# A minibinder against an ACT domain-containing protein

The target was an ACT domain-containing protein from the Bacteroidota/Chlorobiota group: MEKIKELFIVVENKPGSLGELLGHLAKEKINIEAIGLFQDLAKLSVSDIERATKALSAHKYEVETREVLRLELDNKPGTFAVIATRLANAGLNIDYFYGTVGKGQKSAAVIIDVADIDGAMSVLQGIEE

The starting design was an 84-residue minibinder: NPPPGARLLIVTIVIIRLDDDEVNVLVFIETDEGTIVFAPIIRAEDLDEYVNRIQDLGRALQEVFGFDELEFVFEFYYAEDLNN

The site combined target strands around I35 to F38 and F97 to V101, a helix bearing L18 and L22, and nearby loops. The binder's third strand paired with the backbone at target G99 and V101, while its first helix lay across target L18, L22 and L37. All structures and binding effects here are computational estimates that only experiments could confirm.

## D to S at position 56

Binder D56, in the helix, only grazed target L18. With serine, predicted binding was weaker than for the starting design, and no reliable pose emerged. So marginal a contact does not explain the loss.

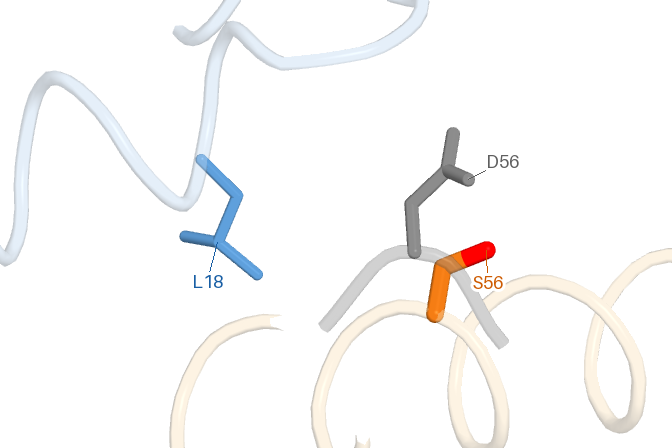
D to S at position 56 near target L18, with the old side chain gray, the new one orange and target residues blue. The close-ups each come from a single predicted structure, whose polar contacts are dashed; the text counts only contacts that most of the models share.

## R to D at position 53

From the binder helix, R53 hydrogen-bonded to target N13 and the backbone of V11 and E12. Aspartate was strongly disfavored by the calculation. The binder could not be placed with confidence, probably because a short acid cannot supply arginine's reach or hydrogen-bond donors.

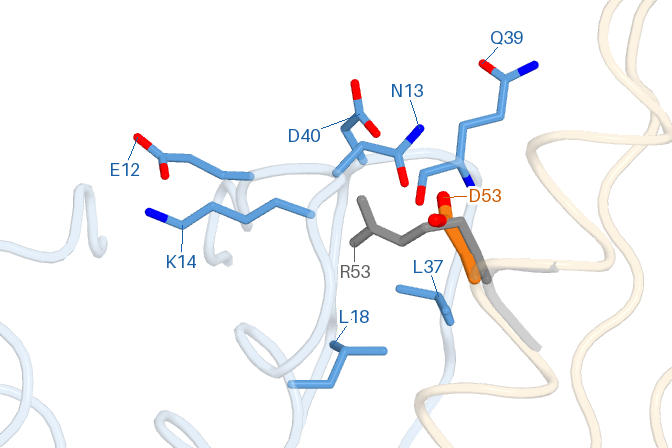
R to D at position 53, laid onto the earlier pose, near target E12, N13 and D40.

## V to F at position 37

The binder's strand residue V37 shared a backbone hydrogen bond with target G99. Predicted affinity increased greatly with phenylalanine, and this variant became the running best. The ring lay against target G99, T100, A108 and V110 while the bond persisted. It probably filled space left open beside the glycine, which has no side chain.

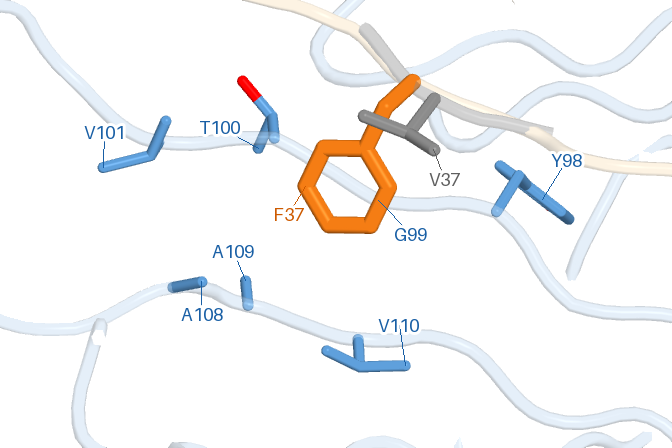
V to F at position 37, with target G99, T100, A108 and V110.

## I to F at position 36, A to S at 39, P to Q at 40

Along the binder strand, I36 touched target A34 and I35, A39 touched target F97, and P40 touched target F38. The variant came out ahead in the prediction and was carried forward. Binder F36 spanned target I32 to I35, S39 gained a backbone hydrogen bond with target F97, and Q40 also reached target Y96. Broader packing or better pairing without proline may have helped, but no swap was isolated.

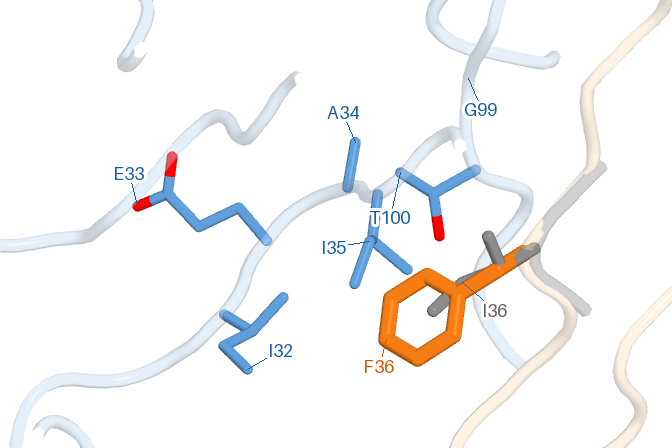
I to F at position 36, with target I32, E33, A34 and I35.

## I to F at position 42, R to V at 53, L to F at 57

Binder I42, on the strand, brushed target Q39. In the helix, R53 engaged target V11 and N13, and L57 met target L37. Predicted binding was much weaker. Both new rings added packing, but valine lost the hydrogen bond to target V11, suggesting that extra nonpolar contact could not replace the polar anchor.

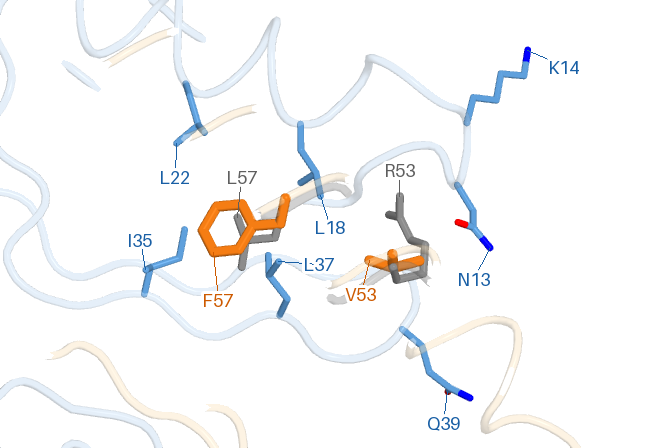
R to V at position 53 and L to F at 57, with target N13, L18, L22 and L37.

## F to N at position 37, A to V at 60, F to Q at 65

Binder F37 covered the patch around target G99, while helix residue A60 touched target L18 and F65 touched target A26 and I32. The variant fell far behind in the prediction, with no dependable pose. Trading two packed rings for polar amides plausibly cost hydrophobic burial.

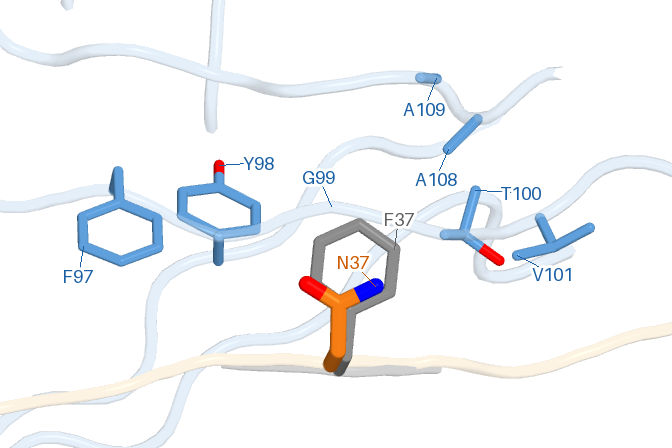
F to N at position 37, with target Y98, G99, T100 and A108.

## F to V at position 38

The binder's F38 reached from its strand to target G36, L37, F38 and Y98. Predicted affinity decreased sharply. Valine retained only target G36 and Y98, so this broad surface appeared to need a larger side chain.

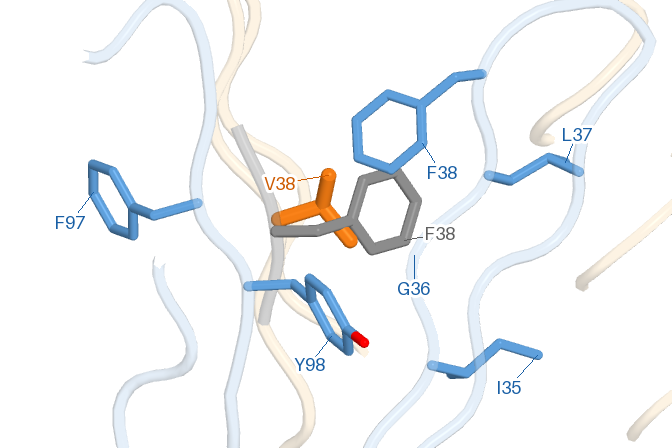
F to V at position 38, with target G36, L37, F38 and Y98.

## R to A at position 53, A to L at 60, L to R at 61

In the binder helix, R53 held the target's V11 to N13 loop, A60 met target L18, and L61 met target L22. The calculation strongly disfavored these swaps and gave no trustworthy pose. Losing the loop anchor, crowding position 60 or placing charge against a leucine could each have contributed.

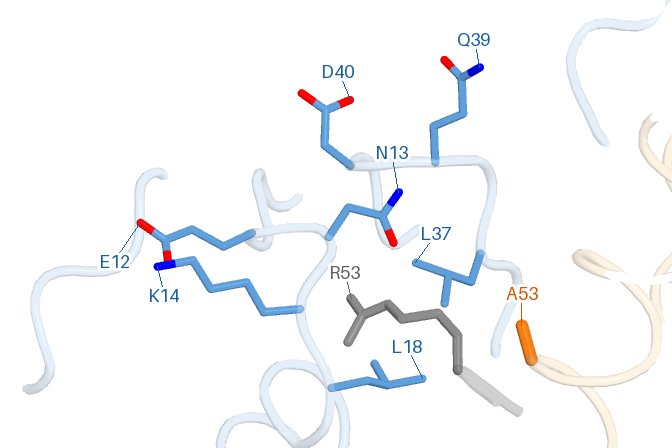
R to A at position 53, with target E12, N13 and D40.

## F to V at position 36, D to H at 46, F to I at 65

Binder F36 lay along target I32 to I35, helix residue D46 skimmed target Q39, and F65 rested on target A26 and I32. Predicted binding was far weaker. Valine kept only target I35, histidine stayed peripheral, and isoleucine made no lasting contact. Uncovering the area around target I32 was a likely cause.

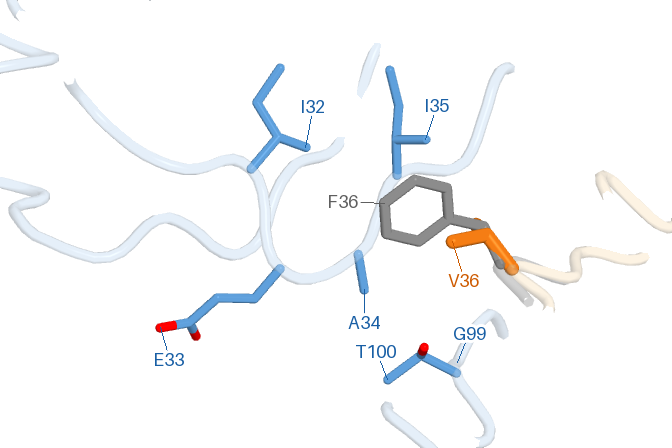
F to V at position 36, with target I32, E33, A34 and I35.

## G to E at position 34

Binder G34, early in the strand, lightly touched target V101, G102 and K103. Predicted affinity was essentially unchanged, and the swap was not kept. Glutamate leaned on target T100 while binder T35 lost its hydrogen bond to that residue, perhaps an even trade.

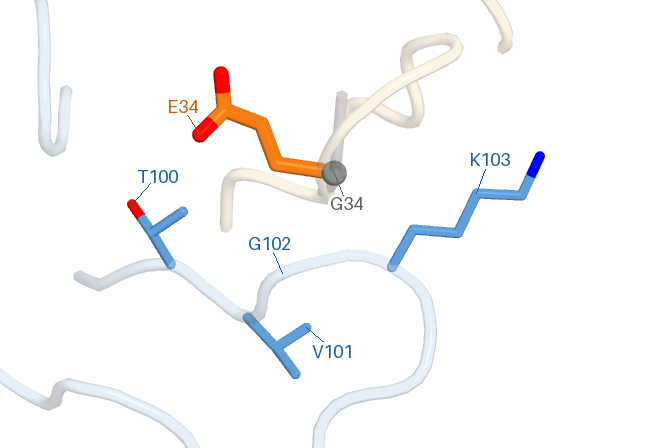
G to E at position 34, with target T100 to K103.

## E to L at position 33, Y to E at 50, L to P at 57

The binder's loop residue E33 paired with the backbone of target K103. In the helix, Y50 hydrogen-bonded to the backbone of target L37 and covered L37 to Q39, and binder L57 also touched target L37. The variant came out far behind in the prediction. The loop pairing survived, but positions 50 and 57 kept only glancing contacts, and hydrogen bonds to target V11 and N13 vanished. Proline may have distorted the helix, compounding the loss of tyrosine.

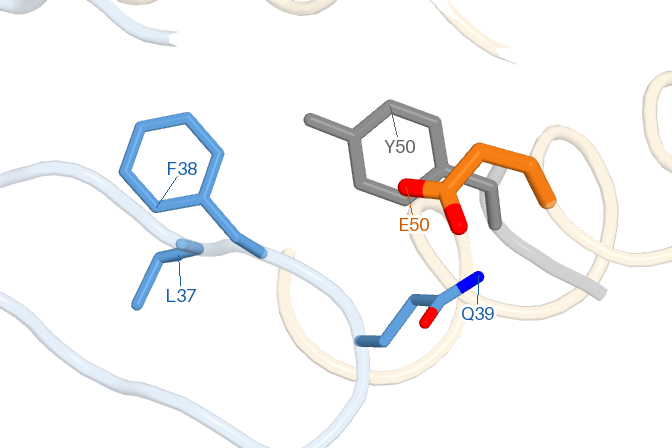
Y to E at position 50, with target L37, F38 and Q39.

## A to Y at position 60

Binder A60 sat against L18 of the target helix. Tyrosine was disfavored by the calculation. It added packing on target G19 and a hydrogen bond to the backbone of target G16, while binder V64 lost its contact with G19. Crowding between the helices is possible, though the contacts give no clear explanation.

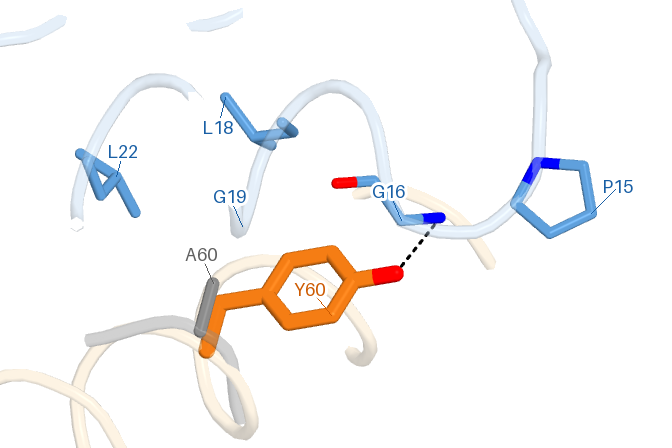
A to Y at position 60, with target G16, L18 and G19.

## E to I at position 33, A to S at 60, F to Q at 65

Binder E33 paired with target K103, A60 touched target L18, and F65 covered target A26 and I32. Predicted affinity decreased. Isoleucine preserved the pairing and serine added a hydrogen bond to the backbone of target G19, but glutamine found no stable partner. The missing ring was a plausible cause.

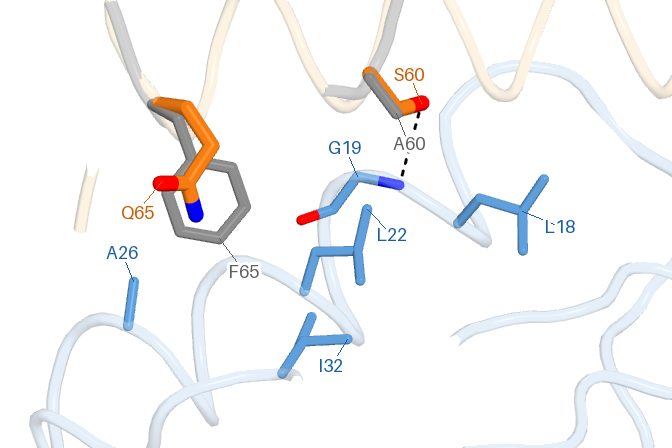
A to S at position 60 and F to Q at 65, with target L18, G19, A26 and I32.

## F to W at position 38, S to A at 39, Q to T at 40

Binder F38 contacted target G36 to F38 and Y98, S39 paired with target F97, and Q40 touched target F38 and Y96. The calculation favored this variant, which became the running best. Tryptophan additionally reached target I35 and hydrogen-bonded to the backbone of target L37. Alanine lost the backbone bond to target F97, and threonine lost target Y96. The larger ring with its NH donor may have outweighed those losses, although it was never tested alone.

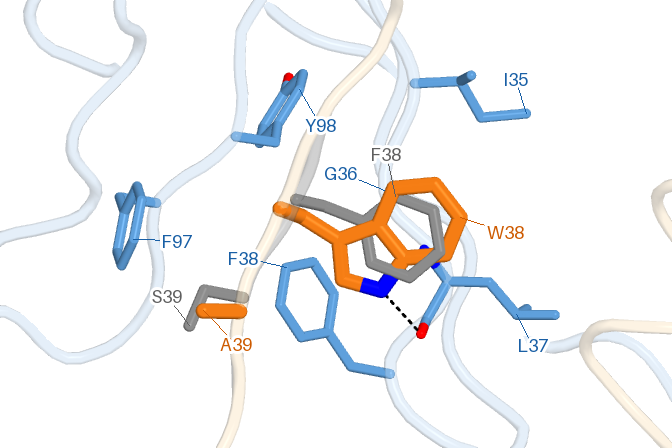
F to W at position 38 and S to A at 39, with target I35, L37, F97 and Y98.

## T to V at position 35, W to I at 38, L to Y at 57

On the binder strand, T35 hydrogen-bonded with target T100 and V101, and W38 bridged target I35 to F38 and Y98. Binder L57 touched target L37. Predicted binding was much weaker, and the pose was uncertain. The result echoed valine at position 38, though the other swaps may have added to the loss.

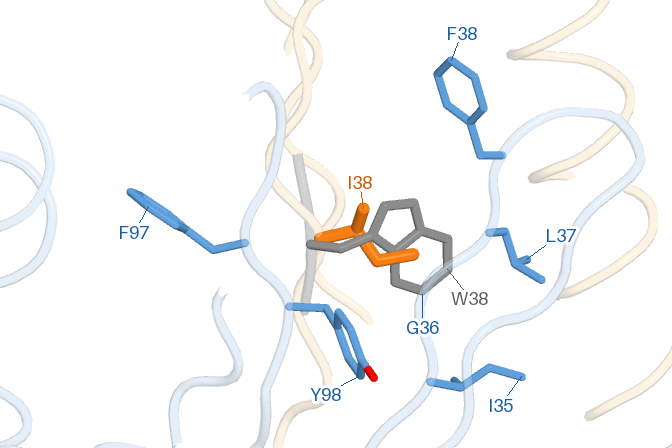
W to I at position 38, with target I35 to F38 and Y98.

## W to S at position 38, D to Y at 46, L to M at 57

Binder W38 and L57 both contacted target L37, while D46 hardly reached target Q39. Predicted affinity decreased steeply. Serine kept only target F38 and Y98, tyrosine remained marginal, and methionine added target I35. Again, a small residue at position 38 seemed unable to replace a ring.

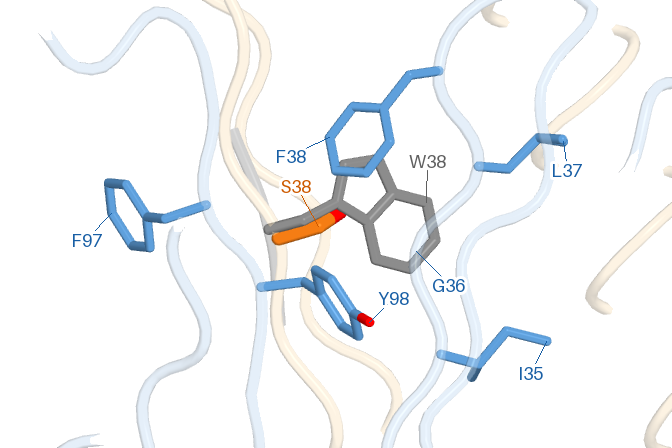
W to S at position 38, with target I35 to F38 and Y98.

## A to K at position 39, Y to E at 50, L to A at 61

Binder A39 rested on target F97, Y50 on target L37 to Q39, and L61 on target L22. The variant came out behind in the prediction. Lysine hydrogen-bonded to the backbone of target D95 and F97, and glutamate to that of target Q39. These gains apparently failed to repay the loss of tyrosine's hold on target L37 and leucine's packing on target L22.

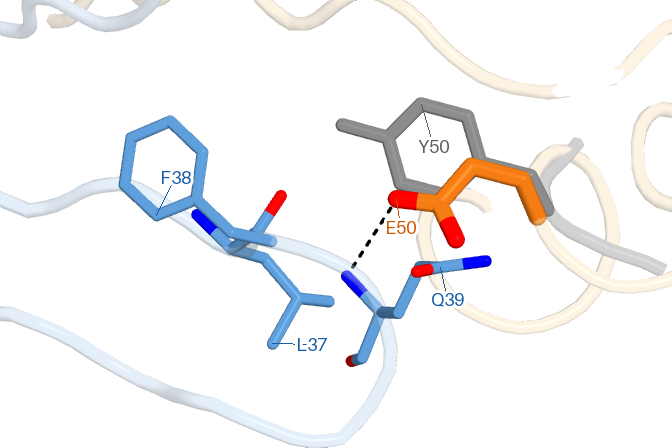
Y to E at position 50, with target L37, F38 and Q39.

## D to K at position 56

Binder D56 still made only a faint contact with target L18. Predicted binding was weaker with lysine. It formed no persistent contact, and binder R53 shifted from target S17 and L18 toward Q39 and D40. Since serine also fell behind, the aspartate may have helped position the arginine one helical turn away.

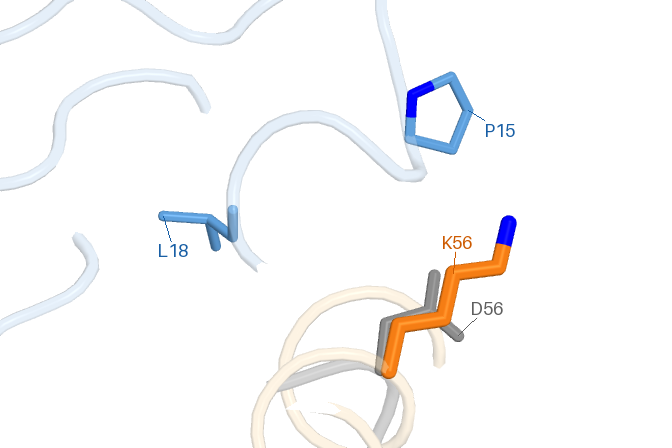
D to K at position 56, with target P15 and L18.

## The final design and what the target prefers

The best design overall had this sequence: NPPPGARLLIVTIVIIRLDDDEVNVLVFIETDEGTFFWATIIRAEDLDEYVNRIQDLGRALQEVFGFDELEFVFEFYYAEDLNN

It differed from the start by I to F at position 36, V to F at 37, F to W at 38 and P to T at 40. Its predicted binding was far stronger, and its interface was modelled with confidence.

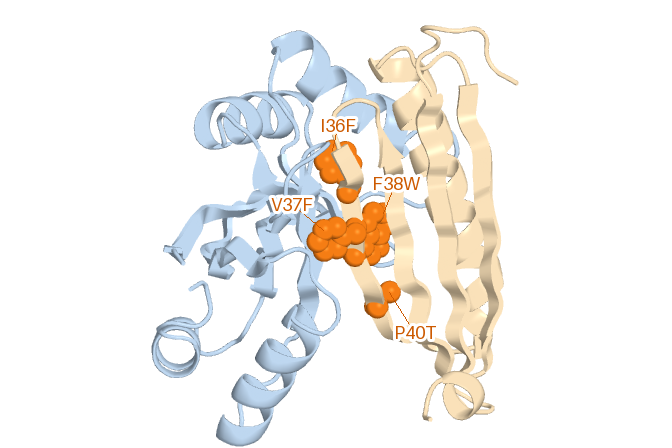
The final complex, with the target pale blue, the binder pale orange and side chains that differ from the start as orange spheres.

The predictions favored a binder strand paired with the target backbone and carrying large aromatics: F36 over target I32 to I35, F37 beside target G99, and W38 across target L37 and Y98. Single swaps supported the need for a ring at positions 37 and 38.

On the binder helix, they favored R53 for hydrogen bonds to the target's V11 to N13 loop, aspartate at 56 and a small residue at 60. Combined swaps also pointed to Y50 for packing and a backbone hydrogen bond, and to nonpolar L57, L61 and F65. They argued against small or polar replacements for the rings, against shortening position 53 and, less directly, against proline in the helix.